# Reading a nanobody interface on a DUF4468 domain

The target is a DUF4468 domain-containing protein from a Bacteroidota bacterium.

Target sequence: MKAKLAILFSLLFTYGLRSQADSVIVPADLNVPDAIFITYTDFRYNKGILKEQIISSINKEQLDFVGKCLDKEIINYGDGQSTKEVKSNTVWGFIQNKTFYVNYKGSFYRVPVFGSLCYLVATVEVAGVGFYDPMFGPGVGSNGRRQEVREFLINFYDGIVNEFKMDQAEALLSRDKILYAEFKKLSRRKQKEQIFRYIRKYNEAHPVHFLK

Starting nanobody, numbered sequentially along the chain: QVQLVESGGGSVQAGGSLRLSCAASGKTYIIDRVGWFRQAPGKEREGVAALNWDTGSSYYADSVKGRFTVSLDNAKNTVYLQMNSLKPEDTALYYCAAETIYSPSKSGYKDFDYWGQGTQVTVSA

The predicted pose of the binder on its target:
Amino acid sequence: MKAKLAILFSLLFTYGLRSQADSVIVPADLNVPDAIFITYTDFRYNKGILKEQIISSINKEQLDFVGKCLDKEIINYGDGQSTKEVKSNTVWGFIQNKTFYVNYKGSFYRVPVFGSLCYLVATVEVAGVGFYDPMFGPGVGSNGRRQEVREFLINFYDGIVNEFKMDQAEALLSRDKILYAEFKKLSRRKQKEQIFRYIRKYNEAHPVHFLK
Amino acid sequence: QVQLVESGGGSVQAGGSLRLSCAASGKTYIIDRVGWFRQAPGKEREGVAALNWDTGSSYYADSVKGRFTVSLDNAKNTVYLQMNSLKPEDTALYYCAAETIYSPSKSGYKDFDYWGQGTQVTVSA
């Protein structure tokens, strides 16, 4: 399996997929440089802050360099002329080690299913105002917040992180009639277990592009 | 649920090679990433290499790039770490670890939830 995949990939390299269309394709495996995207628009136009542009005392050779930089309140970077800065909690997202991370309410979360439709599971902070613990008082977090595990969907074309709802995922998936027909043959239990696999199949059939 | 079992550790002279295996079992179709980590005595655990289960894409720490290769055998649900040109500095307890699609991301970027027990690699000068 791996050898056949490697041979096919090598042949594609040989024939130079450098046409104008190829320069705007987002690779399915996110084989692109590590980068910070201050806005969704910056990502759509492939205008990221590359690892080499980041000014930090953190060792750039670390696998988690970009993420560690974003743990700081401020990111400093060079644009070839001057030093600039941006608040980390306002950055839209980043790519590190062929993996996309999205900002949700000031924190970054890994997006394991990436493409036209994105899916992730995250432990997020939620308001704990209505929660009371007789031993510890209101809230269970240090700032009156609690943590919950939640699922999210992102429509790539608006970049907005929405709470996962099965009917919305199905509606989006149904834009591919053949794939959706396969999905609907599954029992309801199997549909819930395997929705992420069908989102991956959808993304494979409907790749996304960087804008020019 | 996913279980991971490492094997293939041992002793070797500097310049030698070893191949580690990480056999995954359970609900392996939900695995997203498998990573190799190592910990030398008195040191913090560090990431060595990782592989995306779905695409086969891999990445490496700079200290092992060019010497180590990670690969996946889908039929056996096994990830391999081929370690060449070994140095005494590579001596450590090596762990494989996995994240699944359902592993909740915590604020940040470091989310490996399932760990093997580790296998010892010893490289003598």
């Amino acid at each position: 399996m791996k050898a056949k995949l490697a041979i096919l990939f090598s042949l594609l390299f040989t024939y130079g997929l450098r046409s104008q269309a190829d320069s705007v394709i987002v690779p399915a495996d996110l084989n692109v440089p590590d980068a910070i995207f201050i806005t969704y628009t910056d990502f759509r136009y492939n205008k990221g802050i590359l690892k080499e542009q980041i000014i930090s005392s953190i060792n750039k050779e670390q696998l988690d360099f970009v993420g560690k930089c974003l743990d700081k309140e401020i990111i400093n970077y060079g644009d070839g002329q001057s030093t600039k800065e941006v608040k980390s909690n306002t950055v839209w997202g980043f790519i590190q080690n062929k993996t996309f991370y999205v900002n949700y309410k000031g924190s970054f979360y890994r997006v394991p299913v990436f493409g036209s439709l994105c899916y992730l599971v995250a432990t997020v902070e939620v308001a704990g105002v209505g929660f009371y613990d007789p031993m510890f008082g209101p809230g269970v977090g240090s700032n009156g917040r609690r943590q919950e595990v939640r699922e999210f969907l992102i429509n790539f074309y608006d970049g907005i992180v929405n709470e996962f709802k099965m009917d919305q995922a199905e509606a989006l998936l149904s834009r591919d009639k053949i794939l959706y027909a396969e999905f609907k043959k599954l029992s309801r239990r199997k549909q819930k277990e395997q929705i992420f696999r069908y989102i991956r199949k959808y993304n494979e059939a409907h790749p996304v592009h960087f804008l020019k | 649920q996913v279980q991971l079992v490492e094997s293939g550790g041992g002793s070797v002279q500097a310049g030698g090679s070893l191949r580690l295996s990480c056999a995954a079992s359970g609900k392996t179709y939900i695995i997203d990433r498998v990573g190799w980590f190592r910990q030398a005595p008195g040191k913090e655990r560090e990431g060595v290499a990782a592989l995306n289960w779905d695409t086969g894409s891999s990445y490496y720490a700079d200290s092992v790039k060019g010497r180590f290769t990670v690969s996946l055998d889908n039929a056996k649900n096994t990830v391999y770490l081929q370690m060449n040109s070994l140095k005494p500095e590579d001596t450590a307890l090596y762990y494989c670890a996995a994240e699944t699609i359902y592993s909740p991301s915590k604020s940040g970027y470091k989310d490996f939830d399932y760990w093997g027990q580790g296998t010892q690699v010893t490289v003598s000068a």

Every structure and every outcome below comes from a computational model; none was measured in a laboratory.

## R33I and Y102Q

The first mutant changes two binder residues. R33, in CDR1, sits near target R110, a like charge. Y102, in CDR3, packs against target Y119 and F196 and hydrogen-bonds to the backbone of E193. The pair is less likely to bind, by the model, so the starting design remains the running best. I33 makes only slight contact with target T99 and R110, while Q102 hydrogen-bonds to target E151 and still packs against F196. Giving up an aromatic ring beside F196 may cost something, but the pair cannot show which substitution matters.

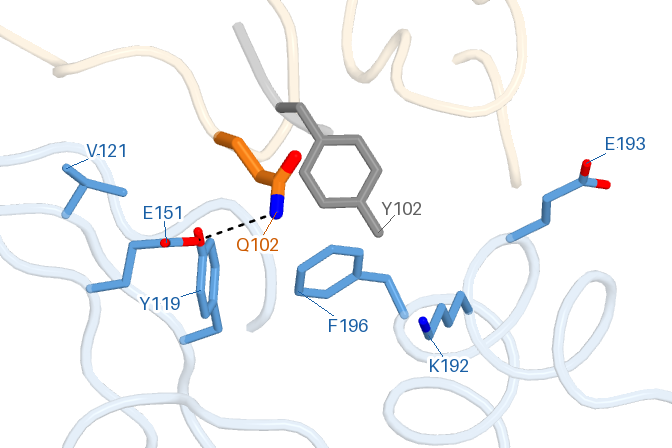
Close-up of Y102Q, with the old side chain in gray, the new one in orange and target residues Y119, V121, E151, K192, E193 and F196 in blue. In every panel, a dashed line is a polar contact in that particular model; the description keeps to bonds found in a majority of the models.

## D32W and P104W

D32, in CDR1, forms salt bridges with target R110 and R200 and packs against P112. P104, in CDR3, packs against target A122 and V149. With both replaced by tryptophan, predicted affinity is far lower, and the running best stays. W32 packs against target T99, R110 and P112 and hydrogen-bonds to the P112 backbone; W104 moves to V121 and T123. Tryptophan has no negative charge to offer the two arginines, a likely cost at position 32, though W104 may contribute too.

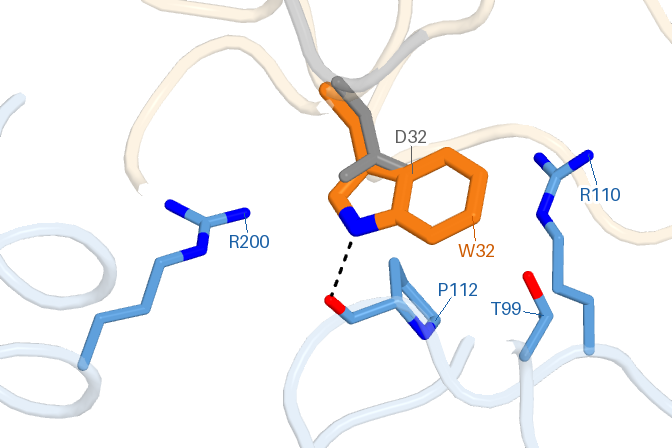
Close-up of D32W, with target residues T99, R110, P112 and R200.

## S57L

S57, in CDR2, hydrogen-bonds to target D29. This single substitution makes the mutant a much weaker binder, as the model expects it, and it is dropped. L57 packs against target D29, N31 and K98, but its nonpolar side chain cannot replace the hydrogen bond. That may be part of the cost, despite the added packing.

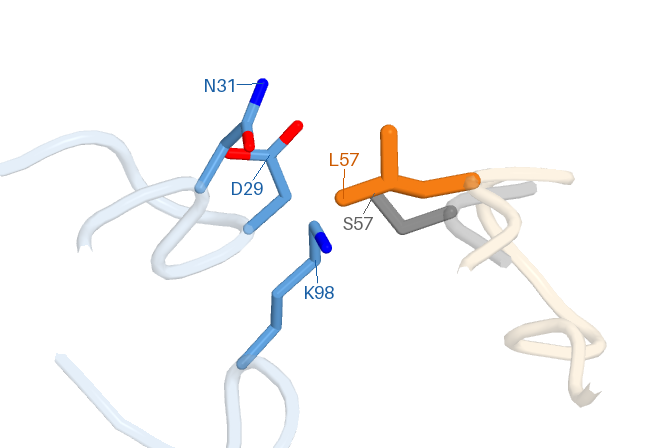
Close-up of S57L, with target residues D29, N31 and K98.

## S57N

The same serine now becomes asparagine, which is polar and can still hydrogen-bond to target D29. Predicted binding is again strongly reduced, and the running best does not change. N57 keeps the hydrogen bond to D29 and packs against it as well, so the contacts do not explain the result. Keeping that bond is evidently not enough; the larger side chain may simply fit poorly.

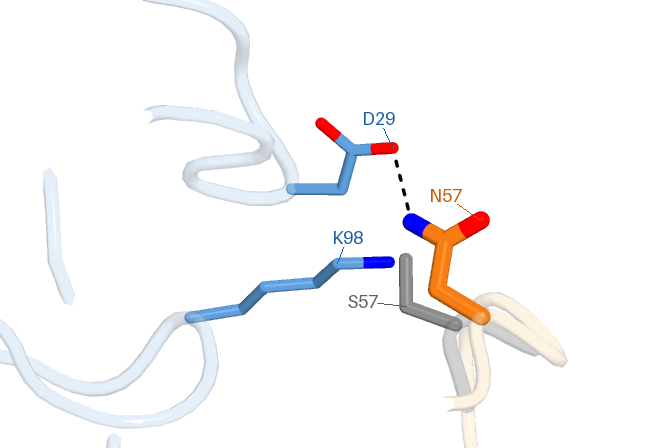
Close-up of S57N, with target residues D29 and K98.

## D32G and P104G

Both positions return, this time as glycine. D32 still supplies the salt bridges to target R110 and R200, and P104 the packing on A122 and V149. The mutant is far less likely to bind, by the model, and is not kept. G32 lies only lightly against target R200, G104 lightly against Y109 and T123, and the whole predicted binding pose shifts. Glycine has no side chain with which to keep either set of contacts, but the two losses cannot be weighed separately.

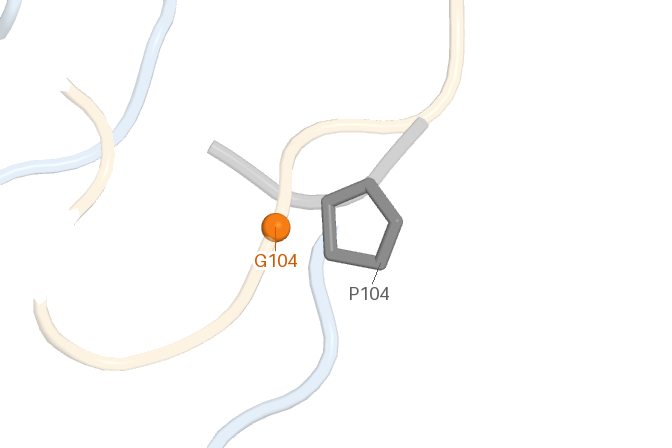
Close-up of P104G, with the old binder laid onto the new pose; no target residue is close enough to be drawn.

## S105N

S105, in CDR3, packs against target Y109. Its side chain hydrogen-bonds to the R110 backbone, and its own backbone pairs with V121 and T123. Predicted affinity is about the same after the substitution, so the running best is retained. N105 has only light contact with target Y109 and R110. The contacts do not explain why so little changes, although binder R33 gains a hydrogen bond to target Y101, which may compensate.

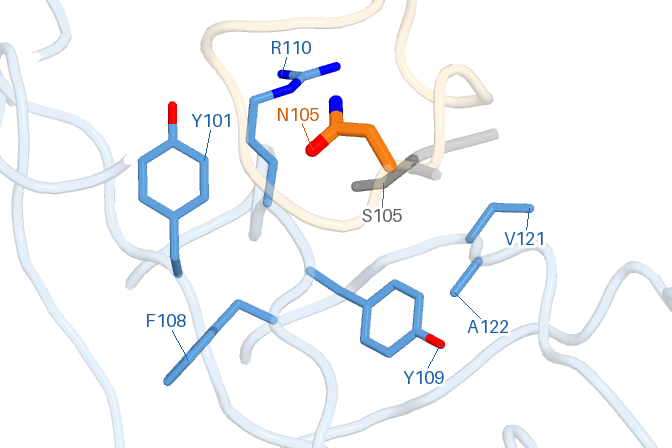
Close-up of S105N, with target residues Y101, F108, Y109, R110, V121 and A122.

## Y29F and S58T

Y29, in CDR1, packs against target F196 and R197. S58, in CDR2, hydrogen-bonds to target K98 through its backbone. Together, the substitutions give a mutant expected to be a stronger binder, and both are carried forward in the new running best. F29 packs against target E193, and T58 keeps the backbone hydrogen bond to K98. Elsewhere, R33 gains a hydrogen bond to target Y101, while S57 loses its bond to D29. The new R33 bond is a plausible source of the gain, but neither substitution can claim it alone.

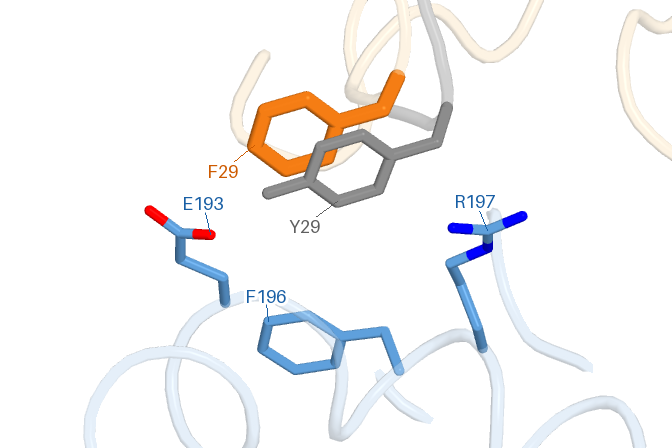
Close-up of Y29F, with target residues E193, F196 and R197.

## R33K and P104K

In the running best, R33 hydrogen-bonds to target T99 and Y101, though it still lies near the like charge of R110. P104 packs against target V121, A122, T123 and V149. Changing both to lysine leaves predicted binding greatly reduced, and the running best stands. The model finds no reliable placement for this mutant, so its new contacts cannot be read. At position 104, a charged side chain would suit the nonpolar V121, A122 and V149 poorly, but the pair leaves the cause open.

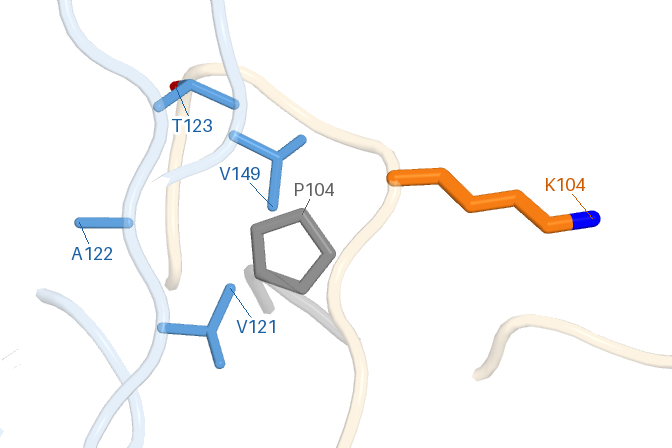
Close-up of P104K, with the variant laid onto the earlier design's pose and target residues V121, A122, T123 and V149.

## F29L and K106R

F29, newly in place, packs against target E193. K106, in CDR3, packs against target Y109. The double mutant is expected to be a much weaker binder, and F29 and K106 both stay. L29 only grazes target F196 and R197, and R106 only grazes F108 and Y109. Leucine lacks phenylalanine's aromatic ring, whereas arginine keeps lysine's positive charge; still, the blame cannot be divided.

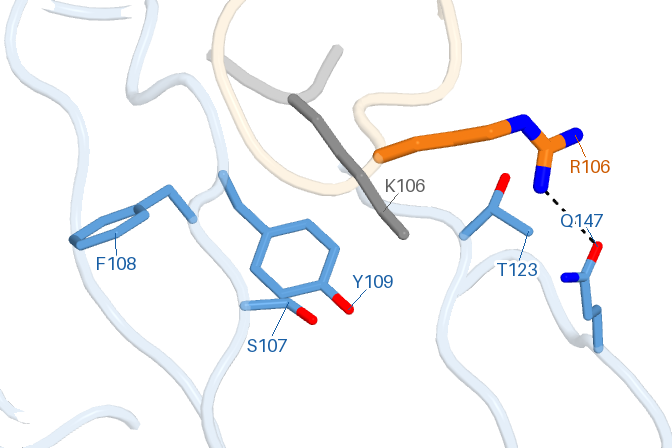
Close-up of K106R, with target residues S107, F108, Y109, T123 and Q147.

## R33K

Here R33K is tried alone, testing the arginine that hydrogen-bonds to target T99 and Y101. By the model, the mutant is far less likely to bind, and the running best is unchanged. K33 keeps the bond to T99 but loses the one to Y101. Since lysine is also positively charged, charge alone does not seem to be what this site needs; the lost hydrogen bond is a likelier cost. The result also shows that R33K by itself is enough for a large predicted loss, leaving P104K's share in the earlier pair unknown.

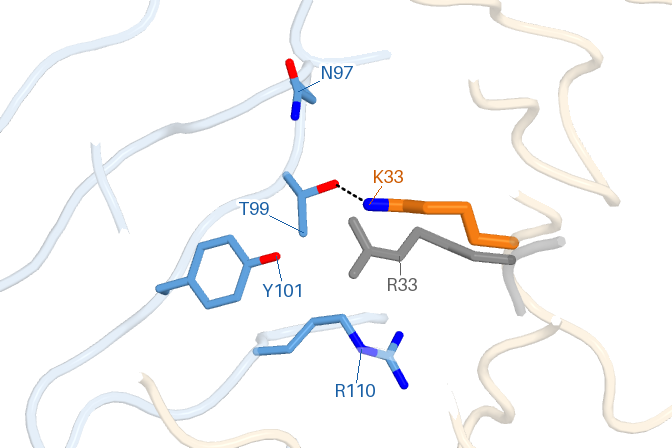
Close-up of R33K, with target residues N97, T99, Y101 and R110.

## D32A and E99D

D32 bridges target R110 and R200. E99, in CDR3, packs against R110 and forms a salt bridge with it. Predicted affinity falls steeply when both change, so neither substitution is adopted. A32 barely reaches target R110, D99 has no steady contact with the target, and the binding pose shifts. Alanine cannot form a salt bridge, which likely weakens the hold on the arginines, but this mutant alone cannot separate the two effects.

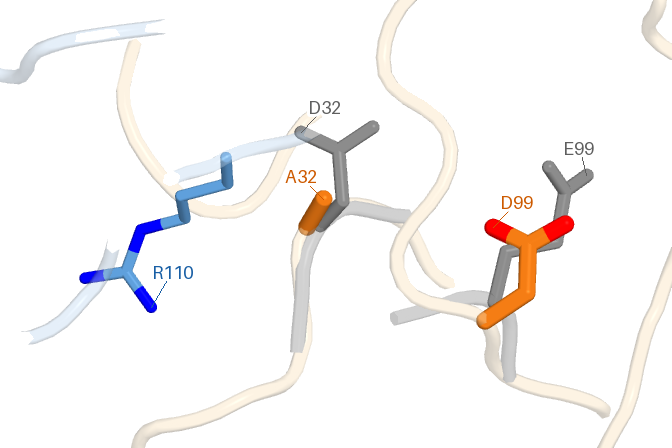
Close-up of D32A and E99D, with the old binder laid onto the new pose and target residue R110.

## D32Q and P104F

Glutamine is polar like aspartate but uncharged, and phenylalanine is larger than proline. They replace the residue bridging target R110 and R200 and the one packing against V121, A122, T123 and V149. Predicted binding is far poorer, and the running best remains. With no dependable placement from the model, the new contacts are unknown. The lost negative charge at position 32 is a reasonable suspect, with F104 still a possible contributor.

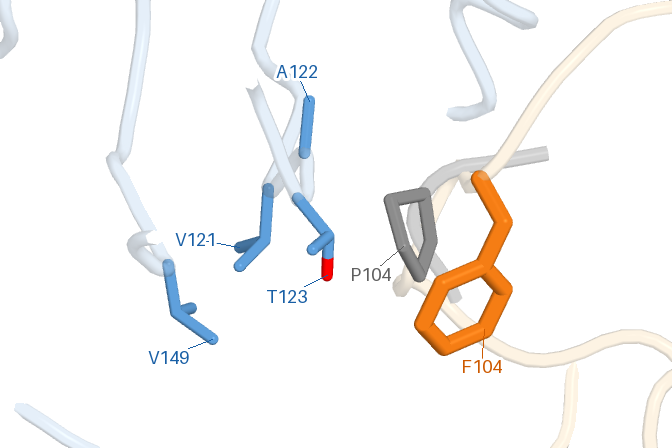
Close-up of P104F, with target residues V121, A122, T123 and V149.

## R33D

This substitution reverses the charge at position 33, where arginine bonds to target T99 and Y101 beside R110. One might expect an acid to suit R110. Yet the mutant is expected to be a far weaker binder, and R33 is kept. D33 finds no steady contact with the target. The likely cost is the loss of arginine's hydrogen bonds, which the nearby opposite charge does not make up for.

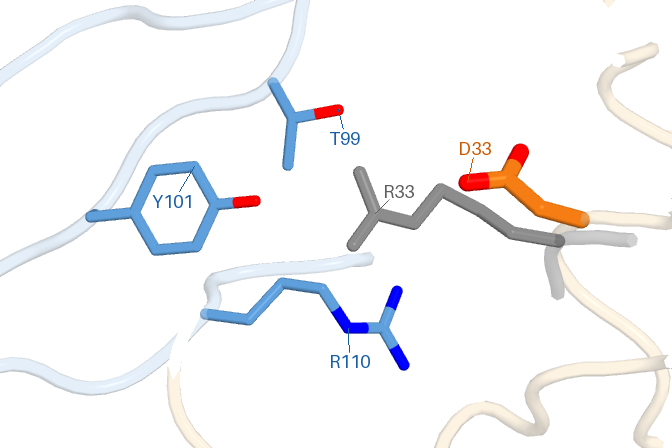
Close-up of R33D, with target residues T99, Y101 and R110.

## E99D

Now E99D stands alone. The glutamate packs against target R110 and forms a salt bridge with it; aspartate carries the same charge on a shorter side chain. Predicted affinity is lower, so the running best holds. D99 keeps both the packing and the salt bridge, so the contacts do not explain the drop; the shorter reach may fit less well. The loss is smaller than for D32A with E99D, which suggests that D32A adds a cost of its own.

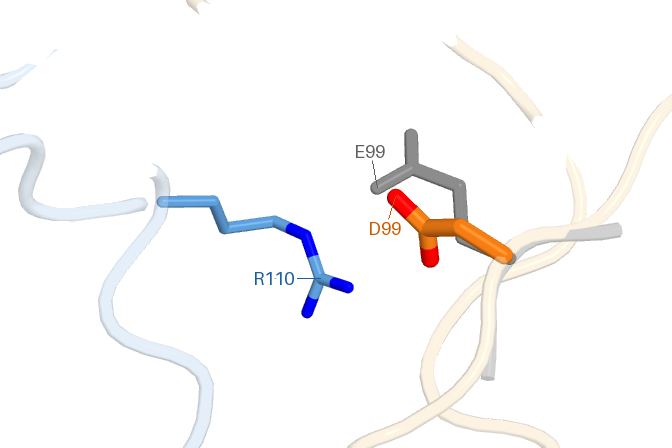
Close-up of E99D, with target residue R110.

## T58L and Y102W

T58 hydrogen-bonds to target K98 through its backbone, and Y102 packs against target F196. The double mutant is much less likely to bind, by the model, and is set aside. L58 only brushes K98, while W102 hydrogen-bonds to target Y119 and packs against E193 and F196. The extra contacts of W102 do not bring a predicted gain. Losing the backbone bond at position 58 may matter, but the pair cannot settle it.

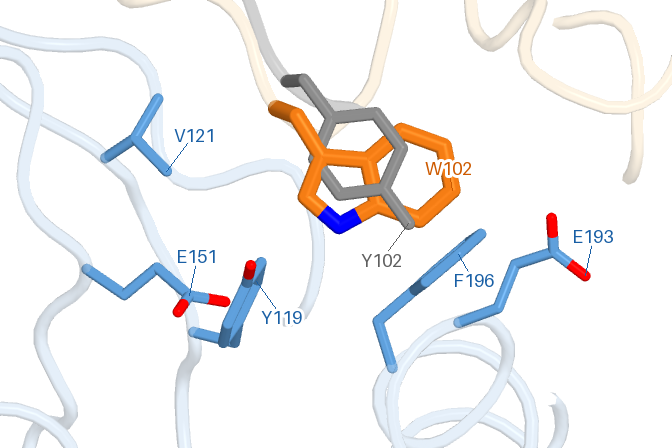
Close-up of Y102W, with target residues Y119, V121, E151, E193 and F196.

## N52F

N52, in CDR2, makes only slight contact with target K98 and T99. Substituting phenylalanine improves predicted binding, and N52F joins the running best. F52 packs against K98, probably because its larger ring covers more of the lysine side chain. Binder E44, in the framework, also gains a salt bridge with target K68, and S57 now hydrogen-bonds to K98.

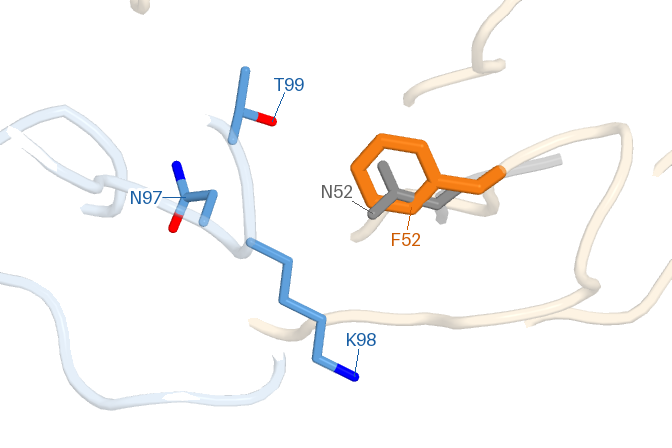
Close-up of N52F, with target residues N97, K98 and T99.

## R33V and Y59L

R33 keeps its hydrogen bonds to target T99 and Y101, and Y59, in CDR2, packs against target L63 and N97. Replacing both with smaller nonpolar residues makes the mutant a far weaker binder, by prediction, and the running best is untouched. V33 has no steady target contact; L59 packs against N97 and K98 but leaves L63. Valine's side chain cannot form hydrogen bonds, a likely cost, though Y59L may add to it.

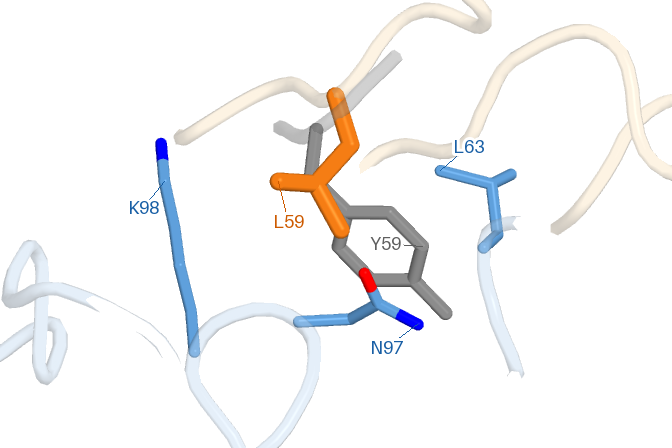
Close-up of Y59L, with target residues L63, N97 and K98.

## G108S

G108, in CDR3, lies lightly against target Q96 and Y101. Adding serine's small side chain leaves predicted affinity essentially unchanged, and the glycine stays. S108 has only slight contact with target F108, so little seems to be gained or lost.

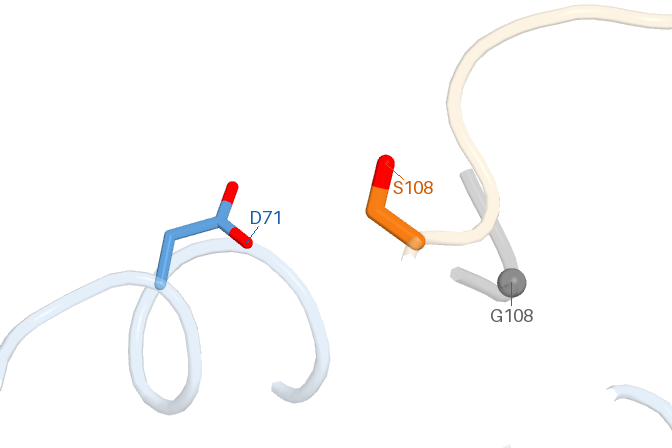
Close-up of G108S, with the old binder laid onto the new pose and target residue D71.

## The final design and what this target wants

The overall best carries Y29F, N52F and S58T, and its predicted affinity is far higher than that of the starting design.

Final binder sequence: QVQLVESGGGSVQAGGSLRLSCAASGKTFIIDRVGWFRQAPGKEREGVAALFWDTGSTYYADSVKGRFTVSLDNAKNTVYLQMNSLKPEDTALYYCAAETIYSPSKSGYKDFDYWGQGTQVTVSA

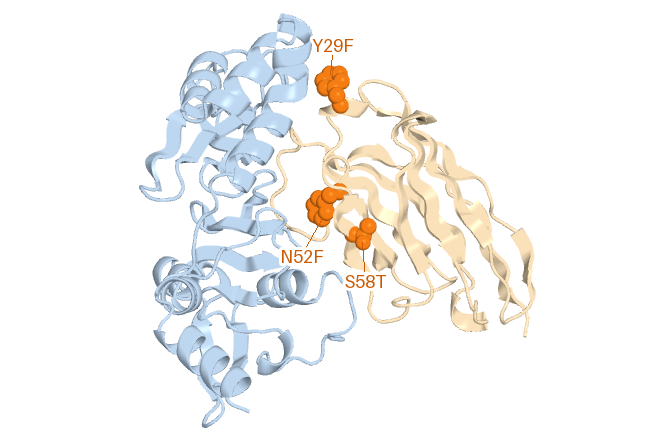
The whole final complex, with the target in pale blue, the binder in pale orange and the side chains that differ from the start as orange spheres.

The predictions favor negative charge facing the target's arginines. D32 and D54 bridge R200, and D32 and E99 bridge R110. Every uncharged replacement at position 32 fares far worse, though always alongside another change, and even the shorter acid at 99 is predicted to cost affinity. E44 adds a similar pairing with target K68.

Position 33 favors arginine specifically. Lysine and aspartate each fail alone, so neither positive charge nor attraction to R110 replaces its hydrogen bonds to T99 and Y101.

Around target K98, the predictions favor an aromatic residue at 52, a small serine at 57 and a backbone hydrogen bond from 58. Phenylalanine at 29 belongs to the best design, but its separate value is unproven. I101 and Y102 cover the greasy patch around P112, Y119 and F196, while Y59 packs against L63 and N97.

P104 is best left as proline: glycine, lysine and bulky aromatics all appear in much weaker predicted mutants, though never alone. S105N and G108S change little, so those positions look more forgiving. The main things to avoid are removing the acids that face R110 and R200, replacing R33, and enlarging S57.